How can a protein grip a surface that mixes oily side chains, exposed backbone and charged groups? It has to bury the nonpolar parts without stranding the polar ones. Here a nanobody faces that problem on an Actinomyces polyketide cyclase, at a site built from strands, loops and helices.

Target sequence: MWSTECERTADLPVEVLWETWIKVLSGEIELPQGDRYEPREPVGPGASITMTPAGQDSVEITVTRWEPPHVQADRVSYGGVELTFTHSFMPTQTQGKSVVVTRLDVDGPGADDAGPAIGPRIAEDFPQAIDSLIEAARVDM

Starting nanobody: QVQLQESGGGLVQAGGSLRLSCAASGSPASQYPVTWYRQAPGKQREWVATMAIFNITLYASSVEGRFTLSRDNAKNTVYLQMNSLKPEDTAVYYCNLLDGEVHYWGQGTQVTVSS

Co-folded model of the target and the binder:
Amino acid sequence: MWSTECERTADLPVEVLWETWIKVLSGEIELPQGDRYEPREPVGPGASITMTPAGQDSVEITVTRWEPPHVQADRVSYGGVELTFTHSFMPTQTQGKSVVVTRLDVDGPGADDAGPAIGPRIAEDFPQAIDSLIEAARVDM
Amino acid sequence: QVQLQESGGGLVQAGGSLRLSCAASGSPASQYPVTWYRQAPGKQREWVATMAIFNITLYASSVEGRFTLSRDNAKNTVYLQMNSLKPEDTAVYYCNLLDGEVHYWGQGTQVTVSS
Repeated sequence: MWSTECERTADLPVEVLWETWIKVLSGEIELPQGDRYEPREPVGPGASITMTPAGQDSVEITVTRWEPPHVQADRVSYGGVELTFTHSFMPTQTQGKSVVVTRLDVDGPGADDAGPAIGPRIAEDFPQAIDSLIEAARVDM
Repeated sequence: QVQLQESGGGLVQAGGSLRLSCAASGSPASQYPVTWYRQAPGKQREWVATMAIFNITLYASSVEGRFTLSRDNAKNTVYLQMNSLKPEDTAVYYCNLLDGEVHYWGQGTQVTVSS
């Protein structure tokens, strides 16, 4: 098992961040330089979604965690390993401020080799992706 | 059952270019890491480059900037474009597809770079 995460603090309530993320995941909005999501069914536990990174082939993801308004996770299988992306939105001790976390977990046979090899490249975009989500959520306020 | 067939090797002058192909059958290559290795006479096999998910490409430092991976999913094929070839690049080049812990290998294709 291998994992990494990126964290940001945002001057926004959890509910605003969650609602904006769900708009992205449902395909209602598309963030700059972000992935495009095309759900095959209403977004929720077990839903299949076609995700298309900019300039790349589509992959199929499956929603594995759905804990509104705090946690959404999805999973893609690749080469016998599982890549799990977890998006978390948690309150802080300061009212009106939230913590936004994007986490990647790599599990399965060969994950100890695959994770360090490709995980950092996948996670390179996490800071920009979180910043773009926060910016979009700020407009929704 | 996954099968791999390499092609595109040959004899080329230093500074020249070759494009290797790794054609897969039996499964979509895009769903697995596909790696090029090479082995020169009397040396251990060395990693050259890996094509991974999300078009992530990884290169050994000895080839970075000279070799480029690409993929054609319609042909189920991964390519290794080799530019600015040096005599040190002379080797048998092998394509590998990894499914969990199971490695599938092609037969190899000879690349010979003359000075």

Every structure and binding verdict below comes from computation, not measurement. Numbering is sequential along each chain rather than by an antibody scheme, and CDR1, CDR2 and CDR3 are the nanobody's binding loops. Each mutant is made from the best design so far and compared with it.

## Position 54

Q: What happens on changing the binder's phenylalanine 54 to methionine, in CDR2?

A: This is predicted to weaken binding greatly. Phe54 nestles among the target's Met51, Pro53, Val59, Phe85 and Ile122, and hydrogen-bonds through its backbone to target Gln56. The mutant has no reliable pose. Methionine is also nonpolar, so the pocket probably needs the ring's broad, rigid shape.

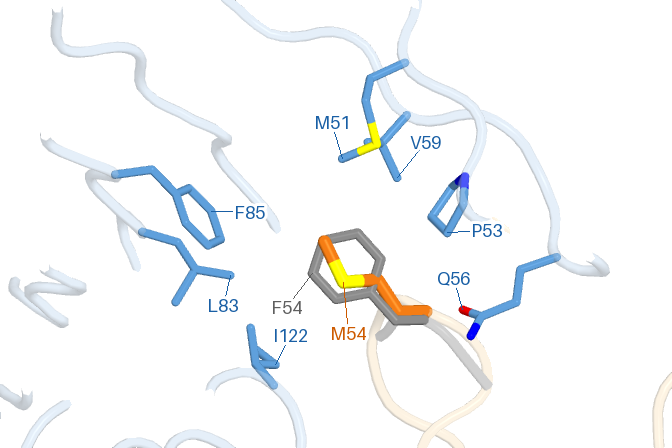
Phenylalanine 54 to methionine near target Met51, Val59 and Phe85, with the old side chain gray, the new one orange and target residues blue. Here and below, any dashes link polar atoms that lie close in one sampled model; the text counts only contacts that most of the models share.

## Positions 32, 51, 98 and 100

Q: What about tyrosine 32 to isoleucine, methionine 51 to glutamate, leucine 98 to aspartate and glycine 100 to arginine?

A: Together they are predicted to weaken binding sharply, and the pose becomes uncertain. Binder Tyr32 and Gly100 originally make backbone hydrogen bonds to target Tyr78 and Gly79, respectively; the other two only graze the target. Arginine may crowd that close approach, but no mutation is isolated.

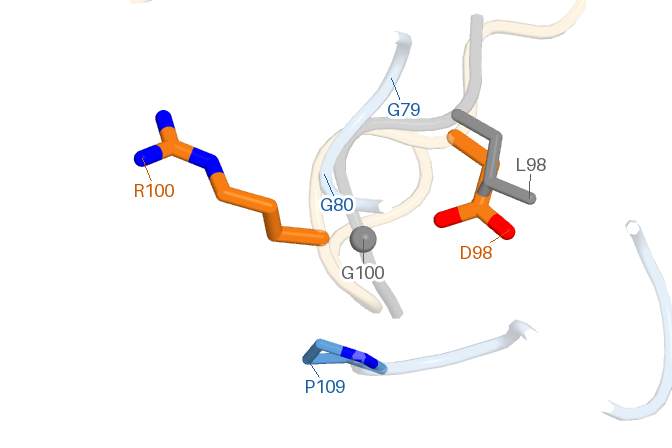
Glycine 100 to arginine and leucine 98 to aspartate, overlaid on the earlier pose near target Gly79, Gly80 and Pro109.

## Positions 52, 55, 56 and 58

Q: How does CDR2 take alanine 52 to threonine, asparagine 55 to threonine, isoleucine 56 to glutamine and leucine 58 to methionine?

A: The mutant is predicted to bind far more weakly, with no dependable placement. Binder Ile56 normally lies against the target's helical Ile118, Arg121 and Ile122, and Leu58 against Ala117. Polar glutamine plausibly suits that largely oily patch poorly, though the other mutations may contribute.

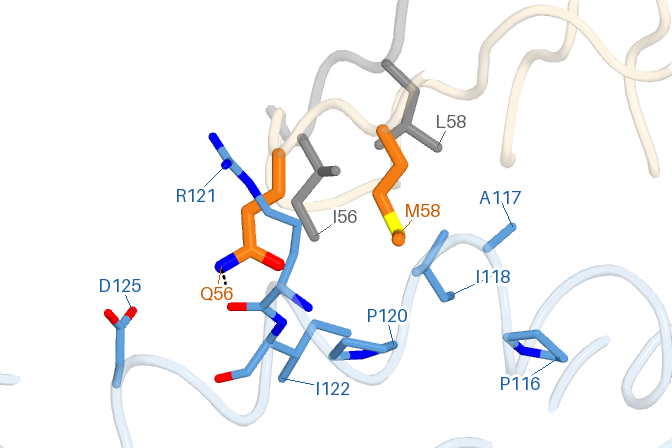
Isoleucine 56 to glutamine and leucine 58 to methionine near target Ala117, Ile118, Arg121 and Ile122.

## Positions 30, 54, 58 and 99

Q: What follows from serine 30 to asparagine, phenylalanine 54 to arginine, leucine 58 to phenylalanine and aspartate 99 to tyrosine?

A: Predicted binding weakens severely, and no convincing pose emerges. Binder Ser30 and Asp99 make little contact to begin with. The likeliest cause is arginine, which offers a charge to the nonpolar pocket that Phe54 fills.

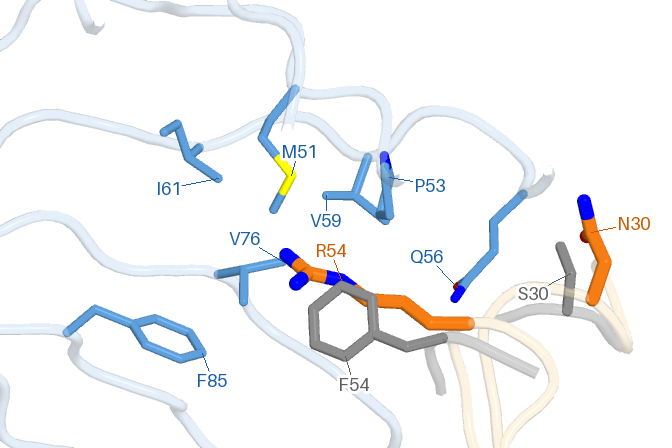
Phenylalanine 54 to arginine and serine 30 to asparagine, overlaid on the earlier pose with target Met51, Val59 and Phe85.

## Position 52

Q: What does alanine 52 to glycine do alone?

A: It is predicted to weaken binding greatly, leaving the pose unresolved. Binder Ala52 only brushes target Tyr78 and Ile118, so contacts do not explain this. Perhaps alanine helps hold CDR2 in shape.

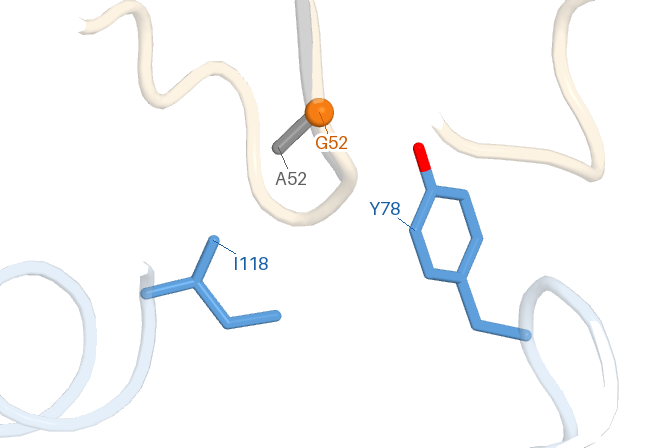
Alanine 52 to glycine, overlaid on the earlier pose near target Tyr78 and Ile118.

## Positions 32, 53, 56 and 100

Q: How about tyrosine 32 to valine, isoleucine 53 to methionine, isoleucine 56 to glutamine and glycine 100 to glutamine?

A: Much weaker binding is predicted, without a trustworthy pose. Binder Ile53 ordinarily rests on target Tyr78 and Leu83, while Ile56 covers the helix. Replacing both may loosen the nonpolar fit, but the mutations at the backbone-bonding positions 32 and 100 could matter too.

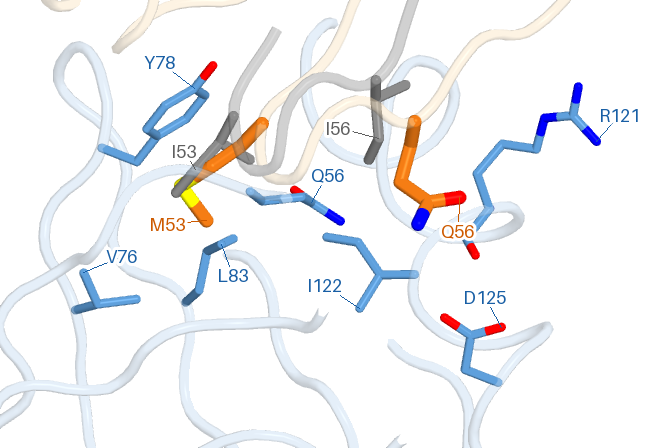
Isoleucine 53 to methionine and isoleucine 56 to glutamine near target Tyr78, Leu83 and Ile122.

## Positions 52, 53, 54 and 58

Q: What comes of alanine 52 to phenylalanine, isoleucine 53 to glutamate, phenylalanine 54 to histidine and leucine 58 to glutamine?

A: This set is predicted to weaken binding drastically, and the model cannot place the nanobody reliably. Charged or polar groups replace side chains that cover the target's nonpolar pocket, Leu83 and Ala117. Burying them is probably costly, and added bulk at 52 may not fit.

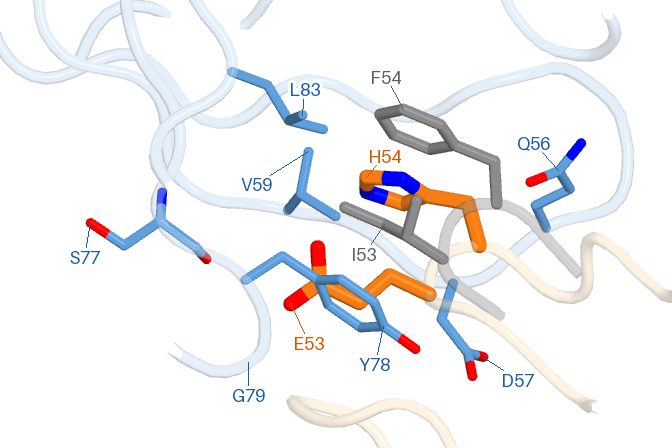
Phenylalanine 54 to histidine and isoleucine 53 to glutamate, overlaid on the earlier pose near target Val59, Tyr78 and Leu83.

## Position 30

Q: What does serine 30 to asparagine, in CDR1, do by itself?

A: Predicted binding is essentially unchanged. Either small polar residue merely skims target Tyr78, so this mutation is unlikely to explain the earlier loss that included it. The starting design remains the best design so far.

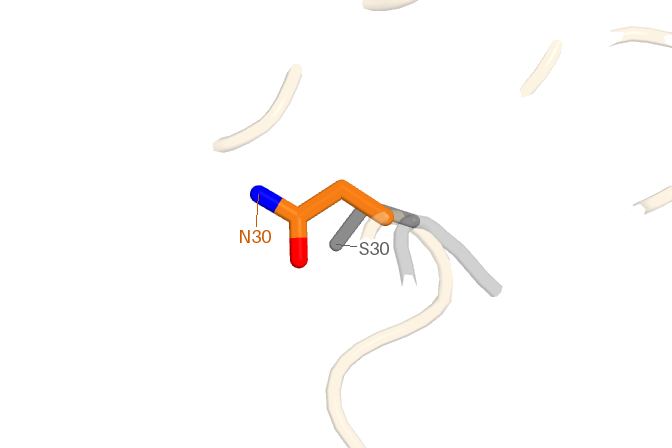
Serine 30 to asparagine, with no target residue close enough to draw.

## Positions 31, 57, 98 and 99

Q: What happens with glutamine 31 to glutamate, threonine 57 to tryptophan, leucine 98 to lysine and aspartate 99 to phenylalanine?

A: They are predicted to strengthen binding greatly, and all four carry forward. In CDR3, two marginal positions engage: Lys98 forms a salt bridge with target Asp113, and Phe99 lies over target Gly79 and Gly80, whose lack of side chains leaves room for a ring. Binder Glu31 keeps the backbone bond to Gly79, and Ile53 gains target Val59.

Meanwhile, binder Trp57 has no lasting contact, losing threonine's backbone bond to target Arg121, and binder Leu58 and Glu101 leave Ala117 and Pro109. The CDR3 gains plausibly outweigh these losses, but neither is tested alone.

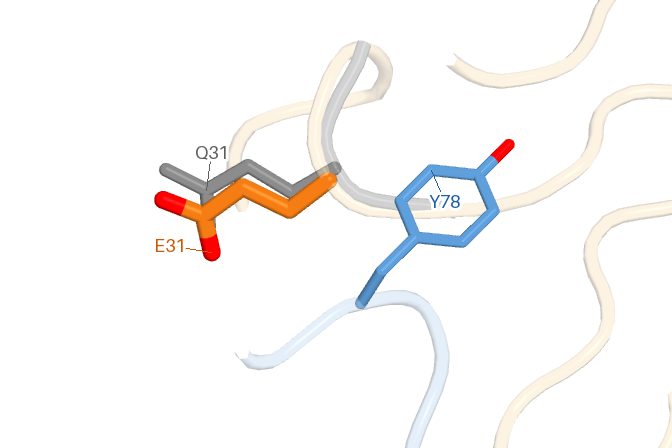
Glutamine 31 to glutamate beside target Tyr78.

## Position 56

Q: On this new background, what does isoleucine 56 to phenylalanine do?

A: It is predicted to weaken binding substantially. The ring keeps target Ile118 and Arg121 but trades Ile122 for Ala117. Elsewhere, the Lys98 salt bridge disappears, binder Ile53 loses target Leu83, and Phe99 loses Gly80. The larger side chain seems to shift the whole nanobody.

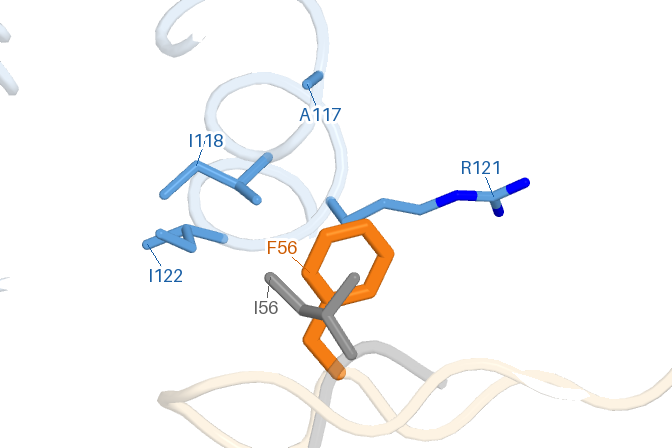
Isoleucine 56 to phenylalanine near target Ala117, Ile118, Arg121 and Ile122.

## Positions 32, 53, 99 and 100

Q: What about tyrosine 32 to leucine, isoleucine 53 to proline, phenylalanine 99 to leucine and glycine 100 to valine?

A: A steep fall in binding is predicted, with no settled pose. All four original residues engage the target's stretch from Tyr78 to Gly80, mostly through backbone hydrogen bonds. Proline and valine restrict backbone shape and may disrupt that fit.

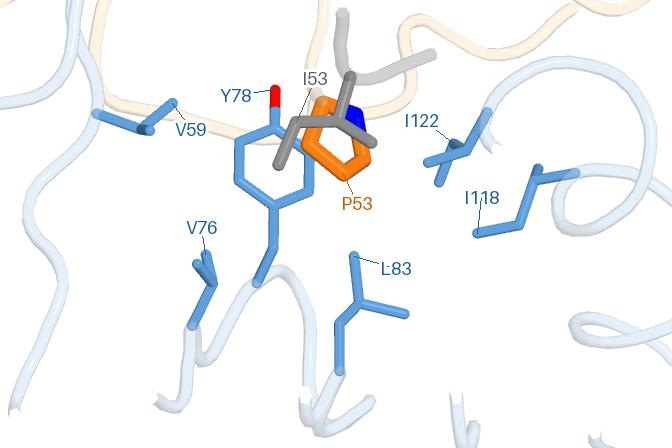
Isoleucine 53 to proline near target Val59, Tyr78 and Leu83.

## Position 33

Q: How does CDR1 respond to proline 33 to phenylalanine?

A: The mutation is predicted to strengthen binding, giving a new best design so far. Pro33 packs only against target Tyr78; Phe33 also reaches Gly79, Ala114 and Ile118, and adds a backbone hydrogen bond to Tyr78. The ring apparently fills space between loop and helix. Binder Ala52 now settles against Tyr78 and Glu101 regains target Pro109, although Ile53 loses Leu83.

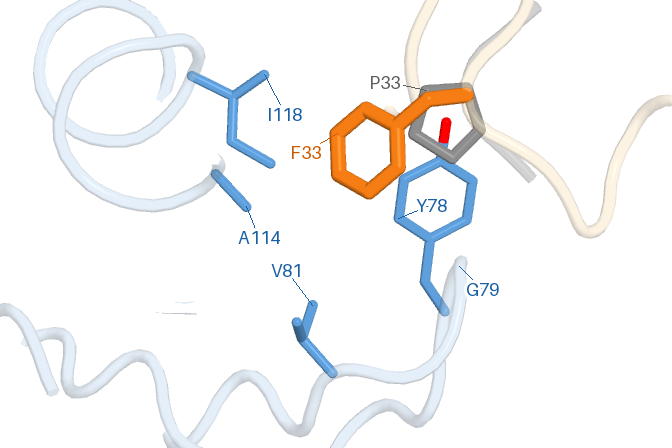
Proline 33 to phenylalanine near target Tyr78, Gly79, Ala114 and Ile118.

## Position 54 again

Q: What is the effect of phenylalanine 54 to valine?

A: It is predicted to weaken binding greatly. Of the ring's contacts, valine keeps only target Pro53, and binder Phe33 and Asn55 lose their hydrogen bonds to target Tyr78 and Gly55. Valine seems too short for the pocket, and a new contact between binder Ile53 and target Val76 does not compensate.

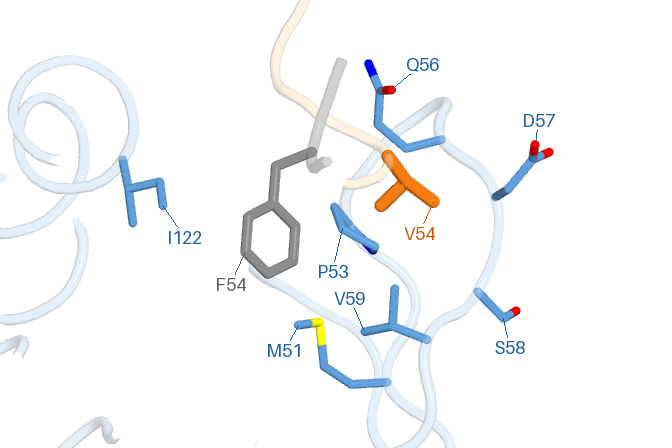
Phenylalanine 54 to valine near target Met51, Pro53, Val59 and Ile122.

## Positions 32, 33, 98 and 99

Q: What follows from tyrosine 32 to aspartate, phenylalanine 33 to asparagine, lysine 98 to arginine and phenylalanine 99 to proline?

A: Predicted binding is far weaker, and the placement is unreliable. Arginine could in principle still pair with target Asp113, so losing the aromatic residues around target Tyr78 and Gly79 is the more plausible cause.

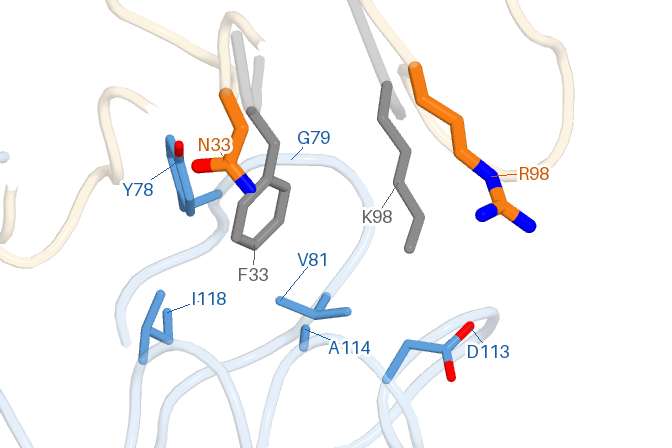
Phenylalanine 33 to asparagine and lysine 98 to arginine, overlaid on the earlier pose near target Tyr78, Asp113 and Ile118.

## Position 33 again

Q: What does phenylalanine 33 to tyrosine do?

A: It is predicted to weaken binding. Tyr33 packs against the same target residues but loses the backbone hydrogen bond to Tyr78. Its hydroxyl may nudge the ring out of position in these mostly nonpolar surroundings.

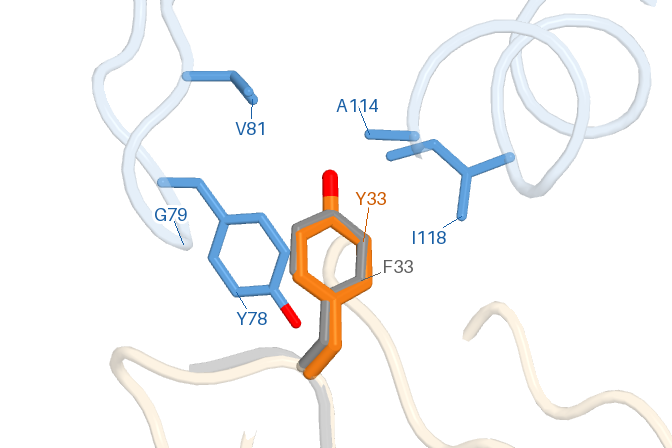
Phenylalanine 33 to tyrosine near target Tyr78, Ala114 and Ile118.

## What this target wants

The best design overall carries Glu31, Phe33, Trp57, Lys98 and Phe99. It has a confidently modelled interface and is predicted to bind far more strongly than the start.

Final nanobody: QVQLQESGGGLVQAGGSLRLSCAASGSPASEYFVTWYRQAPGKQREWVATMAIFNIWLYASSVEGRFTLSRDNAKNTVYLQMNSLKPEDTAVYYCNLKFGEVHYWGQGTQVTVSS

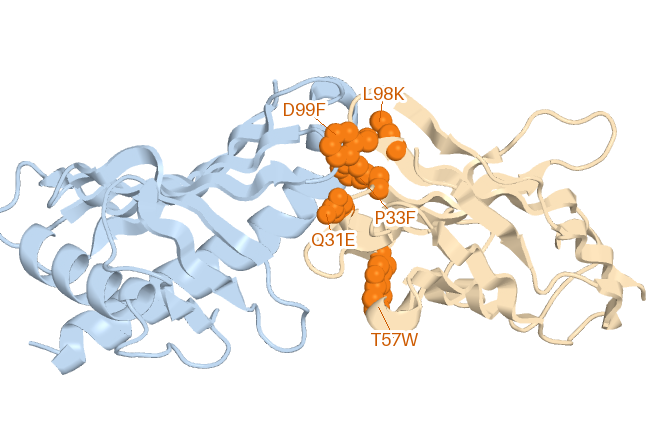
The final complex, with the target pale blue, the binder pale orange and side chains that differ from the start as orange spheres.

The predictions favor phenylalanine at binder position 54 for the nonpolar pocket, isoleucine at 56 against the helix, alanine at 52, and phenylalanine at 33 between target Tyr78 and Ile118. With less direct evidence, they favor Lys98 opposite target Asp113, Phe99 over the target's glycines, and keeping Tyr32, Ile53 and Gly100, whose backbones bond to target Tyr78 and Gly79. The framework's Arg71 and Asn73 pair with target Asp57 but remain untested.

The predictions disfavor smaller, flexible or polar replacements at 54, a bulky ring at 56, glycine at 52 and an added hydroxyl at 33. Nonpolar character alone is not enough here: each side chain also needs a shape that fits.